Antibody Fv replacements against an Arthrobacter MarR-type protein

The starting design is an antibody Fv that sits on a mostly helical surface of an HTH marR-type domain-containing protein from Arthrobacter.

Target sequence: MDAGLQGSGSQQALRLRNVSALLKDSEQNGPATQRQLSLRTGLSQATVSNLVKILVANQQATTEPTISSGRRATLVSAVAP

Starting design: VH: QVQLVQSGAEVKKPGSSVKVSCKASGGSIRRDVVSWVRQAPGQGLEWMGWIIPIFDMTNYAQKFQGRVIITADESSNTAYMELNSLKSEDTAVYYCAKNPIGLTRRSPPGYGGAFDIWGQGTMVTVSS VL: DIVLTQTPLSLPVSLGDQASISCRSSQSLLEGIGDTFLHWYLQKPGQSPKLLIYKVSNRASGVPDRFSGSGSGTDFTLKISRVEAEDLGVYFCSQPLFILLITFGAGTKLELK

Computed backbone of the complex, before any changes:
Amino acid sequence: MDAGLQGSGSQQALRLRNVSALLKDSEQNGPATQRQLSLRTGLSQATVSNLVKILVANQQATTEPTISSGRRATLVSAVAP
Amino acid sequence: QVQLVQSGAEVKKPGSSVKVSCKASGGSIRRDVVSWVRQAPGQGLEWMGWIIPIFDMTNYAQKFQGRVIITADESSNTAYMELNSLKSEDTAVYYCAKNPIGLTRRSPPGYGGAFDIWGQGTMVTVSS
Amino acid sequence: DIVLTQTPLSLPVSLGDQASISCRSSQSLLEGIGDTFLHWYLQKPGQSPKLLIYKVSNRASGVPDRFSGSGSGTDFTLKISRVEAEDLGVYFCSQPLFILLITFGAGTKLELK
């Protein structure tokens, strides 16, 4: 897998694949906290946080504060087309 | 009505830097994507990068990474683009352009990253 | 890298003609990723670009209904049903893939014969 992706190993190509995967997960599985998205996708919480901001900026997701397991969290919802 | 007004034309020597301003009126830029796009004489449009002030987040096109710095000052409602190590090939009109972001479901409908408001452009000429 | 190829680069017309401008994306590596937004801008002589069509087929505010956009996948088209003098200028397509990579076509100059 990595060898096949070395020709596409540009930082931009990886970011595009990751943001697409995050959006797809949100569409398929419904609203989730950033921590839940991190666990489900295998992306770090920092990466998820940045990609969620990109999706919000492109108006493909919204965020709301919430409480999860007694802690403050950010709920992410995909925007229906 | 929201408007973007850019700073005036500049003539620069190779190796120097330029900083172009883009002041918004009719609304805060805090919740916008503010992009910079340039156009060399007789040529097409080239995206340089953007800033999203509320997230304190920037993104630059690979070609300009390391030479461009995009900033915003929310108190003056102004975005800036600084391009360093200027070359004659950097002679162009520099535009700022923007679109709103959606933070909640009550945000305005999305344009899918389309630039709905453009500044008037700033001519930067790089010559010896 | 994502390249948008516009054809033709120059489109001479008579007023009242129908005009058709093509934009083709080279995003084969990203083929199959969700919605790909494609926008059209018009730059009239001496002016800043102005948004014409967003998300393939939606006219921006104030854009006459003689402008229409269509397409899917990698192939997109802008049509002008009856060209008027105010339509002359350079048309650019643009594809802002999740705003992480924003590209423009080289432009199509719509000009009088």
């Amino acid at each position: 897998m990595d060898a096949g992706l070395q020709g596409s190993g540009s930082q931009q190509a990886l970011r595009l694949r990751n943001v697409s995967a995050l959006l797809k997960d949100s569409e398929q599985n419904g609203p989730a906290t950033q921590r839940q998205l991190s666990l489900r996708t295998g992306l770090s919480q920092a990466t998820v946080s940045n990609l969620v901001k990109i999706l919000v900026a492109n108006q493909q997701a919204t965020t709301e504060p919430t409480i999860s397991s007694g802690r403050r969290a950010t709920l992410v919802s995909a925007v229906a087309p | 009505q929201v408007q973007l007004v850019q700073s005036g034309a500049e003539v620069k020597k190779p190796g120097s830097s330029v900083k172009v301003s883009c002041k918004a009126s009719g609304g805060s830029i805090r919740r916008d994507v503010v992009s910079w796009v340039r156009q060399a004489p007789g040529q097409g449009l080239e995206w340089m990068g953007w800033i999203i002030p509320i997230f304190d987040m920037t993104n630059y096109a690979q070609k300009f990474q390391g030479r461009v710095i995009i900033t915003a000052d929310e108190s003056s409602n102004t975005a800036y683009m600084e391009l360093n190590s200027l070359k004659s090939e950097d002679t162009a009109v520099y535009y700022c352009a923007k679109n709103p972001i959606g933070l909640t479901r009550r945000s305005p409908p999305g344009y899918g990253g389309a630039f709905d408001i453009w500044g008037q452009g700033t001519m930067v000429t790089v010559s010896s | 890298d994502i390249v948008l190829t516009q054809t033709p680069l120059s489109l001479p017309v008579s007023l009242g003609d129908q005009a058709s401008i093509s934009c083709r994306s080279s995003q084969s590596l990203l083929e199959g990723i969700g919605d790909t937004f494609l926008h059209w801008y018009l730059q009239k002589p001496g002016q800043s670009p102005k948004l014409l069509i967003y998300k393939v087929s939606n006219r921006a505010s104030g854009v006459p209904d003689r402008f229409s956009g269509s397409g899917s996948g990698t192939d997109f088209t802008l049509k002008i049903s009856r060209v008027e003098a105010e339509d002359l200028g350079v048309y650019f397509c643009s594809q802002p893939l999740f705003i992480l990579l924003i590209t423009f076509g080289a432009g199509t100059k719509l000009e009088l014969k």

All structures and outcomes here come from prediction, and none has been measured in an experiment. H: and L: mark the binder's heavy and light chains, and unprefixed residues belong to the target. Numbering runs sequentially along each chain.

CDR-L3 supplies a hydrophobic center. L:Phe98 lies against target Val19, Ser20, Leu23, Leu55 and Gln60, L:Ile99 against Ala57 and Asn58, and L:Leu100 against Arg15, Leu16, Val19 and Ile54. The CDR-H3 backbone hydrogen-bonds to Val56, Asn58 and Gln59, while CDR-H2 covers Asn50 and Lys53 and bonds to Arg15. Each candidate is built on and compared with the baseline, the best design so far.

1. L:Phe98Tyr with L:Leu100Gln is predicted to diminish binding greatly. The tyrosine gives up the phenylalanine's contacts and only grazes Leu16, while the glutamine hydrogen-bonds to Arg15 but leaves Leu16, Val19 and Ile54. The pose shifts. Polar groups probably suit this greasy patch poorly, though the two effects cannot be separated. The starting design remains the baseline.

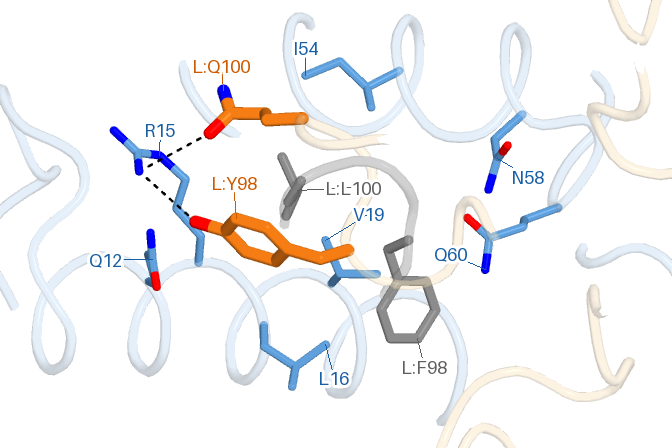
L:Phe98Tyr and L:Leu100Gln near target Arg15, Leu16, Val19 and Ile54, with old side chains gray, new ones orange and target residues blue. Only one of the repeated predictions is pictured each time, with dashes for its possible hydrogen bonds; the discussion ignores those that don't recur across predictions.

2. With L:Leu100Ser and L:Leu101Ile, predicted binding is weaker. Serine bonds to Arg15 but loses the leucine's packing, and the isoleucine settles against Gln12 in a shifted pose. The new contacts apparently do not repay the lost hydrophobic surface, and neither replacement is kept.

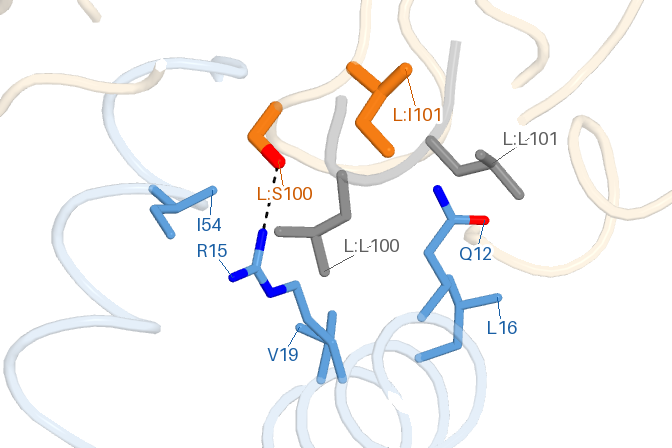
L:Leu100Ser and L:Leu101Ile with target Gln12, Arg15, Leu16, Val19 and Ile54.

3. The candidate carrying H:Asn99Asp and H:Arg105Thr is expected to be a weaker binder. Aspartate loses a faint contact with Ala57, whereas threonine rests on Thr62 as arginine did. The bond from H:Gly113 to Asn58 and some CDR-L3 packing also disappear, so the cost may be indirect. The baseline stands.

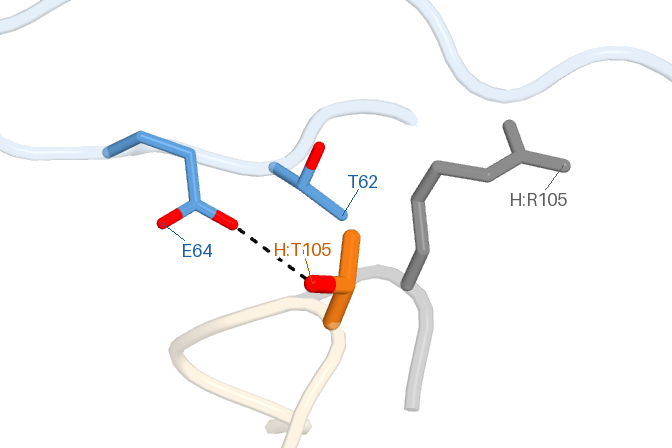
H:Arg105Thr beside target Thr62 and Glu64.

4. H:Gly110Ala with L:Leu100Ala is predicted to diminish binding. H:Ala110 touches Gln59 without the glycine's backbone hydrogen bond, and L:Ala100 hardly reaches Arg15. A methyl group seems too small to fill the leucine's place, although either change could contribute. Both are dropped.

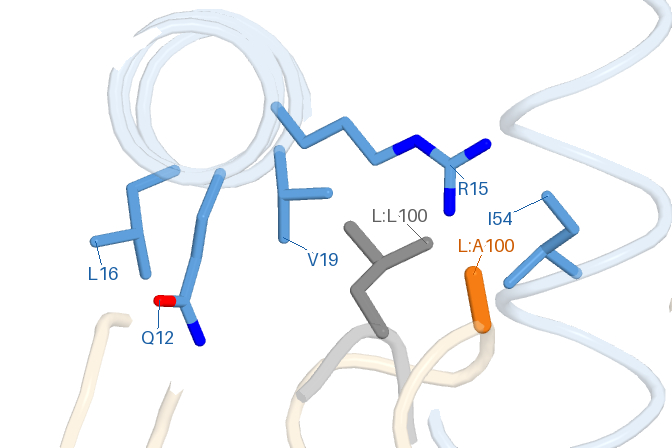
L:Leu100Ala with target Arg15, Leu16, Val19 and Ile54.

5. L:Ile99Asp alone makes predicted binding much weaker. Isoleucine lies against Ala57 and Asn58, but the aspartate variant cannot be placed reliably on the target. A likely reason is the cost of burying a charge in the middle of a hydrophobic loop. Isoleucine stays.

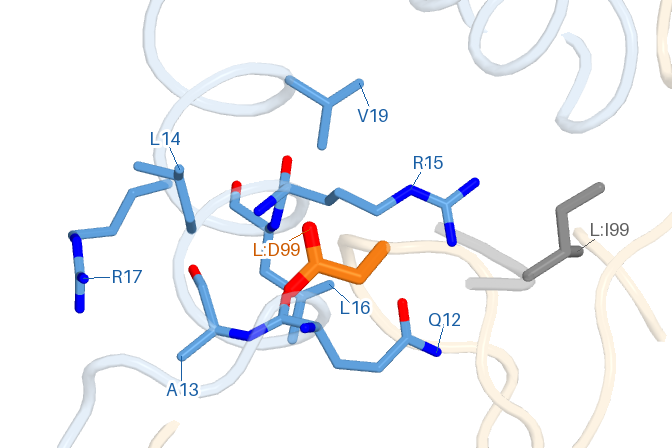
L:Ile99Asp laid onto the baseline pose, with target Gln12, Arg15, Leu16 and Val19.

6. H:Pro108Val plus L:Leu100Gly is expected to give a weaker binder. Valine, like proline, only brushes Gln59, while glycine removes the leucine's packing. The pose moves, and hydrogen bonds to Arg15, Asn58 and Gln59 are lost. The pair is discarded. Every candidate lacking L:Leu100 has fallen behind, which points to a need for its bulk, though it is never changed alone.

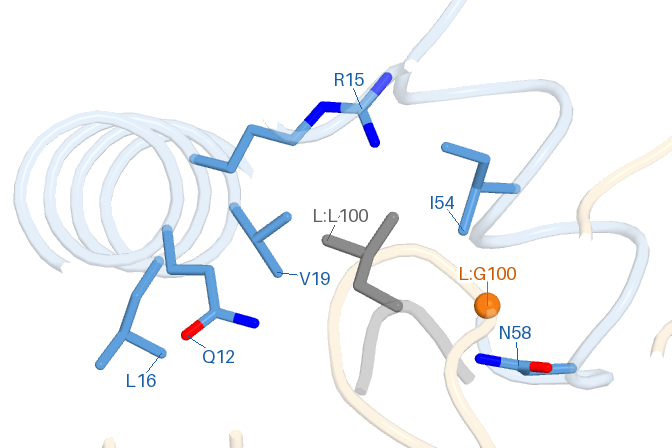
L:Leu100Gly with target Arg15, Leu16, Val19, Ile54 and Asn58.

7. With L:Ile33Val and L:Phe98Asn, predicted binding is far weaker. No dependable pose emerges, and the baseline is unchanged. L:Ile33 has only a glancing contact with Ser20 to lose, so the likelier cause is trading the ring on Val19, Leu23 and Leu55 for a small amide.

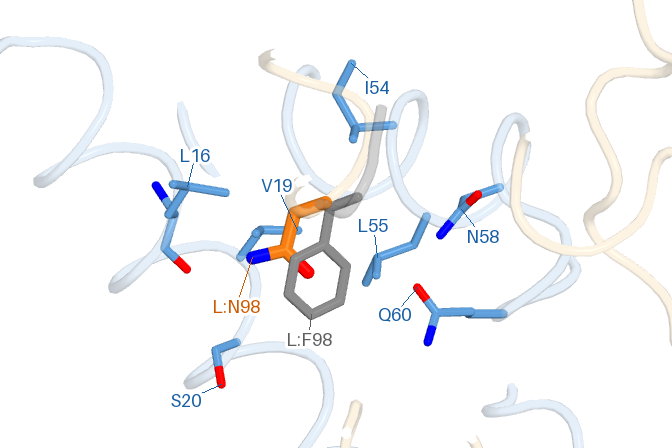
L:Phe98Asn laid onto the baseline pose, with target Val19, Ser20, Leu55 and Gln60.

8. L:Leu29Tyr with L:Phe98Lys is predicted to diminish binding sharply. The complex again has no trustworthy arrangement, and neither change is retained. L:Leu29 has no consistent target contact, so suspicion falls on the lysine, which brings a charge where phenylalanine meets nonpolar side chains.

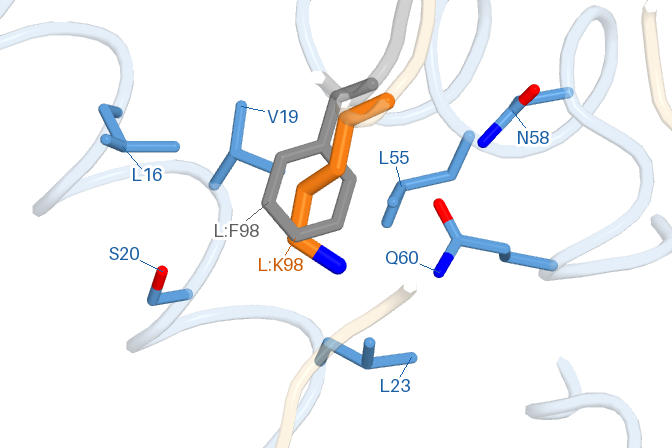
L:Phe98Lys with target Val19, Ser20, Leu23, Leu55 and Gln60.

9. H:Gly112Pro is predicted to boost binding. Where glycine skims Asn58, the proline ring presses on Gln59. New hydrogen bonds link H:Asn59 to Gln12, L:Glu31 to Gln60 and the L:Ile33 backbone to Glu27, although L:Leu100 leaves Val19. Proline may both add contact surface and stiffen CDR-H3 in a useful shape. This candidate becomes the baseline.

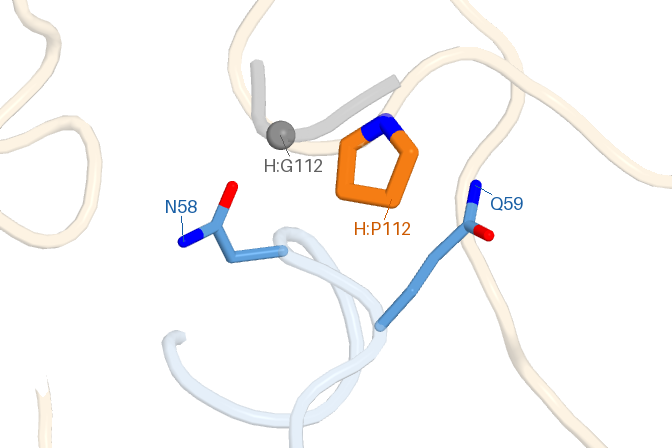
H:Gly112Pro beside target Asn58 and Gln59.

10. The candidate with H:Asn59Gln and H:Gly110Asn is expected to be a much weaker binder. H:Asn59 bonds to Gln12 and Arg15, but glutamine holds no stable contact, suggesting that the amide's reach matters. Position H:110 stays marginal to target Gln59, and the CDR-L1 bonds to Glu27 and Gln60 vanish. Either replacement may be responsible, and both are set aside.

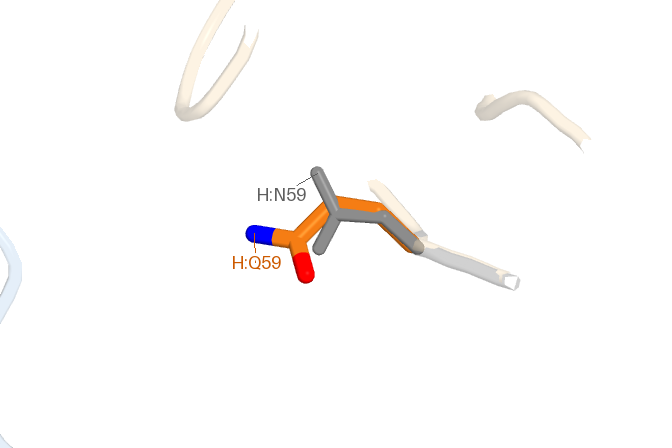
H:Asn59Gln, with the old binder laid onto the new pose and no target residue close enough to draw.

11. With H:Gly102Pro and L:Asp35Asn, predicted binding is stronger. Proline gives up a backbone hydrogen bond with Val56 and leans on Gln59, while neighboring H:Ile101 gains contact with Val56. Asparagine touches Pro81 as aspartate did. Better CDR-H3 packing is a plausible explanation, but removing the charge may also help. Both enter the baseline.

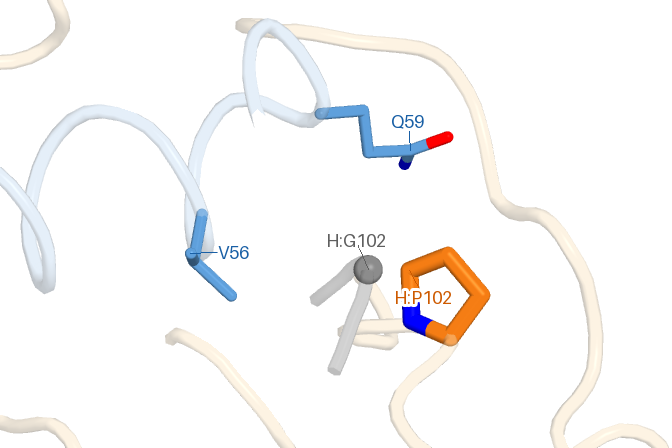
H:Gly102Pro with target Val56 and Gln59.

12. H:Phe55Trp and L:Ile33Val leave predicted binding essentially unchanged. Tryptophan keeps Lys53 and adds Val56, and valine keeps its Glu27 contacts and adds Pro81. These extra contacts bring no evident net benefit, so the baseline is retained.

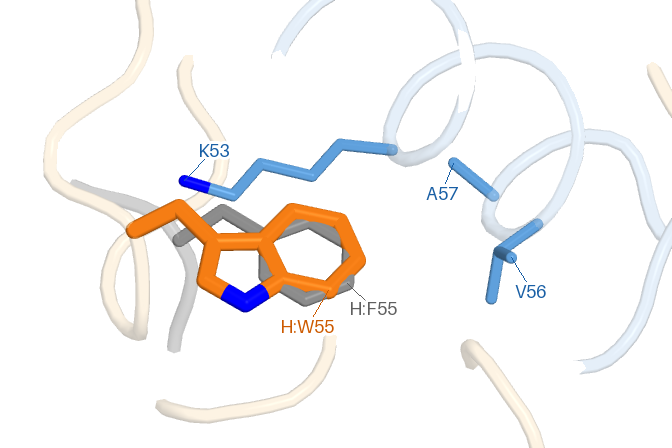
H:Phe55Trp with target Lys53, Val56 and Ala57.

13. H:Pro102Gly with H:Pro109Gly is predicted to diminish binding. H:Gly102 only grazes Val56, Gln59 and Ala61, and H:Ile101 comes away from Val56. Position H:109 remains barely in reach of Gln59. This supports a role for H:Pro102, although both glycines could loosen the loop. The prolines stay.

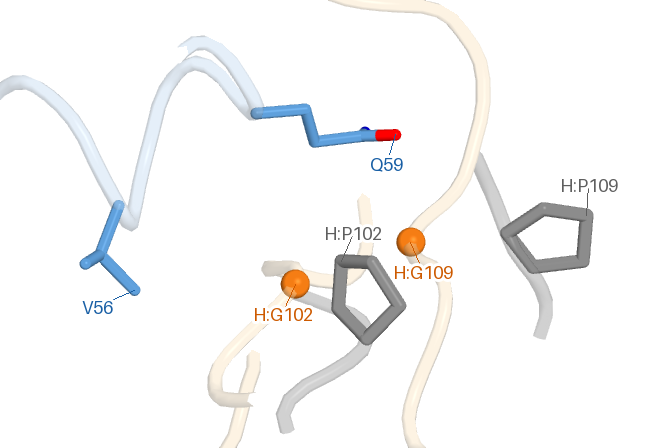
H:Pro102Gly and H:Pro109Gly with target Val56 and Gln59.

14. H:Tyr111Glu plus L:Leu97Trp is expected to yield a weaker binder. Glutamate brushes Gln59 as tyrosine did, and tryptophan takes over the contact with Leu16, so the local contacts do not explain the result. Elsewhere, H:Gly113 loses its bond to Asn58 and L:Leu101 leaves Gln12. Neither change is adopted.

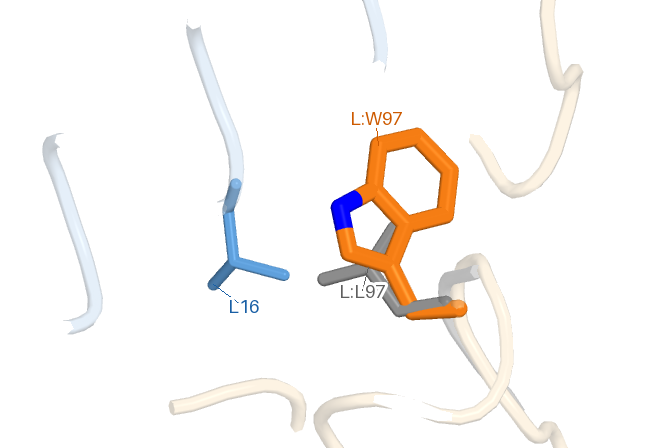
L:Leu97Trp beside target Leu16.

15. With H:Gly110Asn and L:Glu31Ser, predicted binding is much weaker. Asparagine gains packing on Gln59, but the short serine loses the glutamate's hydrogen bonds to Asn58 and Gln60, and L:Leu100 parts from Gln12 and Leu16. The lost bonds probably matter, yet H:Gly110Asn also appears in candidate 10 and may carry its own cost. The baseline holds.

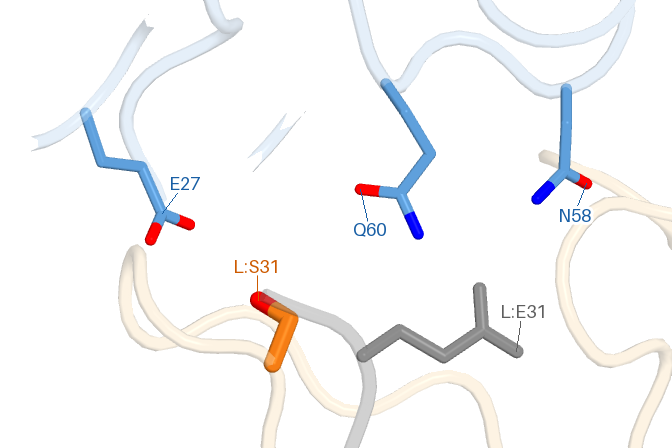
L:Glu31Ser with target Glu27, Asn58 and Gln60.

16. H:Gly113Asp with L:Ile99Thr is predicted to diminish binding severely. In the baseline, the glycine backbone bonds to Asn58 and the isoleucine lies against Ile54 and Asn58, whereas the variant finds no convincing pose. Aspartate may crowd this spot, and threonine may be too small and polar. Both are rejected.

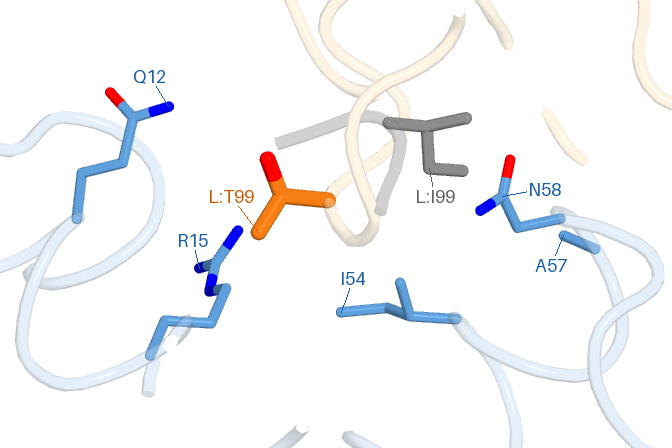
L:Ile99Thr with target Ile54, Ala57 and Asn58.

17. The candidate with L:Gly32Leu and L:Pro96Asn is expected to be a stronger binder. Leucine rests on Ser20, where glycine only skimmed Leu23, Lys24 and Glu27. Asparagine hydrogen-bonds to Asn58 from a position that had no lasting contact. L:Ile33 gains Leu23 and L:Phe37 gains Asn58, while the bonds from L:Glu31 to Asn58 and from L:Ile33 to Glu27 lapse. The gains appear to outweigh the losses, and both replacements are carried forward.

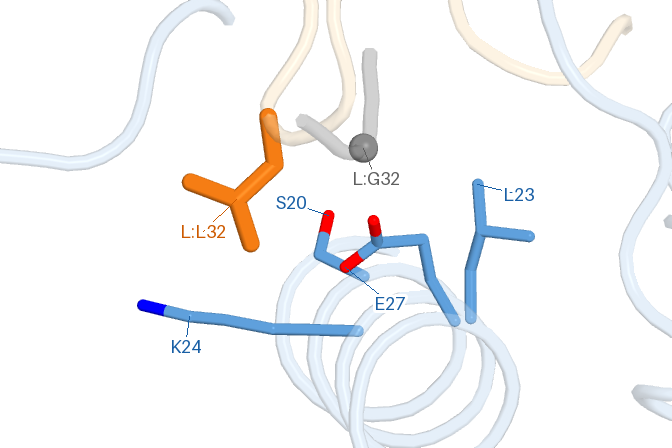
L:Gly32Leu with target Ser20, Leu23, Lys24 and Glu27.

Candidate 17 is the best design overall, combining H:Gly102Pro, H:Gly112Pro, L:Gly32Leu, L:Asp35Asn and L:Pro96Asn. Its interface is modelled with confidence, and its predicted binding is much stronger than that of the starting design.

Final design: VH: QVQLVQSGAEVKKPGSSVKVSCKASGGSIRRDVVSWVRQAPGQGLEWMGWIIPIFDMTNYAQKFQGRVIITADESSNTAYMELNSLKSEDTAVYYCAKNPIPLTRRSPPGYPGAFDIWGQGTMVTVSS VL: DIVLTQTPLSLPVSLGDQASISCRSSQSLLELIGNTFLHWYLQKPGQSPKLLIYKVSNRASGVPDRFSGSGSGTDFTLKISRVEAEDLGVYFCSQNLFILLITFGAGTKLELK

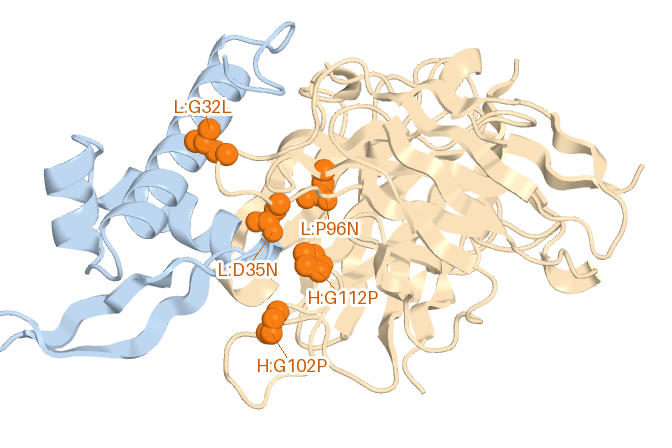
The final complex, with the target pale blue, the binder pale orange and side chains that differ from the start as orange spheres.

For this target, the predictions favor a hydrophobic CDR-L3 center: an aromatic ring at L:98 for target Val19, Leu23 and Leu55, isoleucine at L:99 beside Ala57 and Asn58, and leucine at L:100 against Arg15, Leu16 and Ile54. Around it they favor prolines at H:102 and H:112 against Gln59 and nonpolar side chains at L:32 and L:33 along Ser20 and Leu23. The preferred hydrogen bonds run from H:Asn59 to Arg15, from L:Glu31 to Gln60, and from L:Asn96 and the H:Gly113 backbone to Asn58. Only the effects of H:Gly112Pro and L:Ile99Asp are isolated, so the other preferences are inferred from paired changes.

The predictions argue against small, polar or charged replacements at L:98 to L:100, against swapping CDR-H3 prolines for glycine, and against adding side chains at H:Gly110 or H:Gly113. They favor keeping the hydrophobic center intact while adding packing and hydrogen bonds at its rim.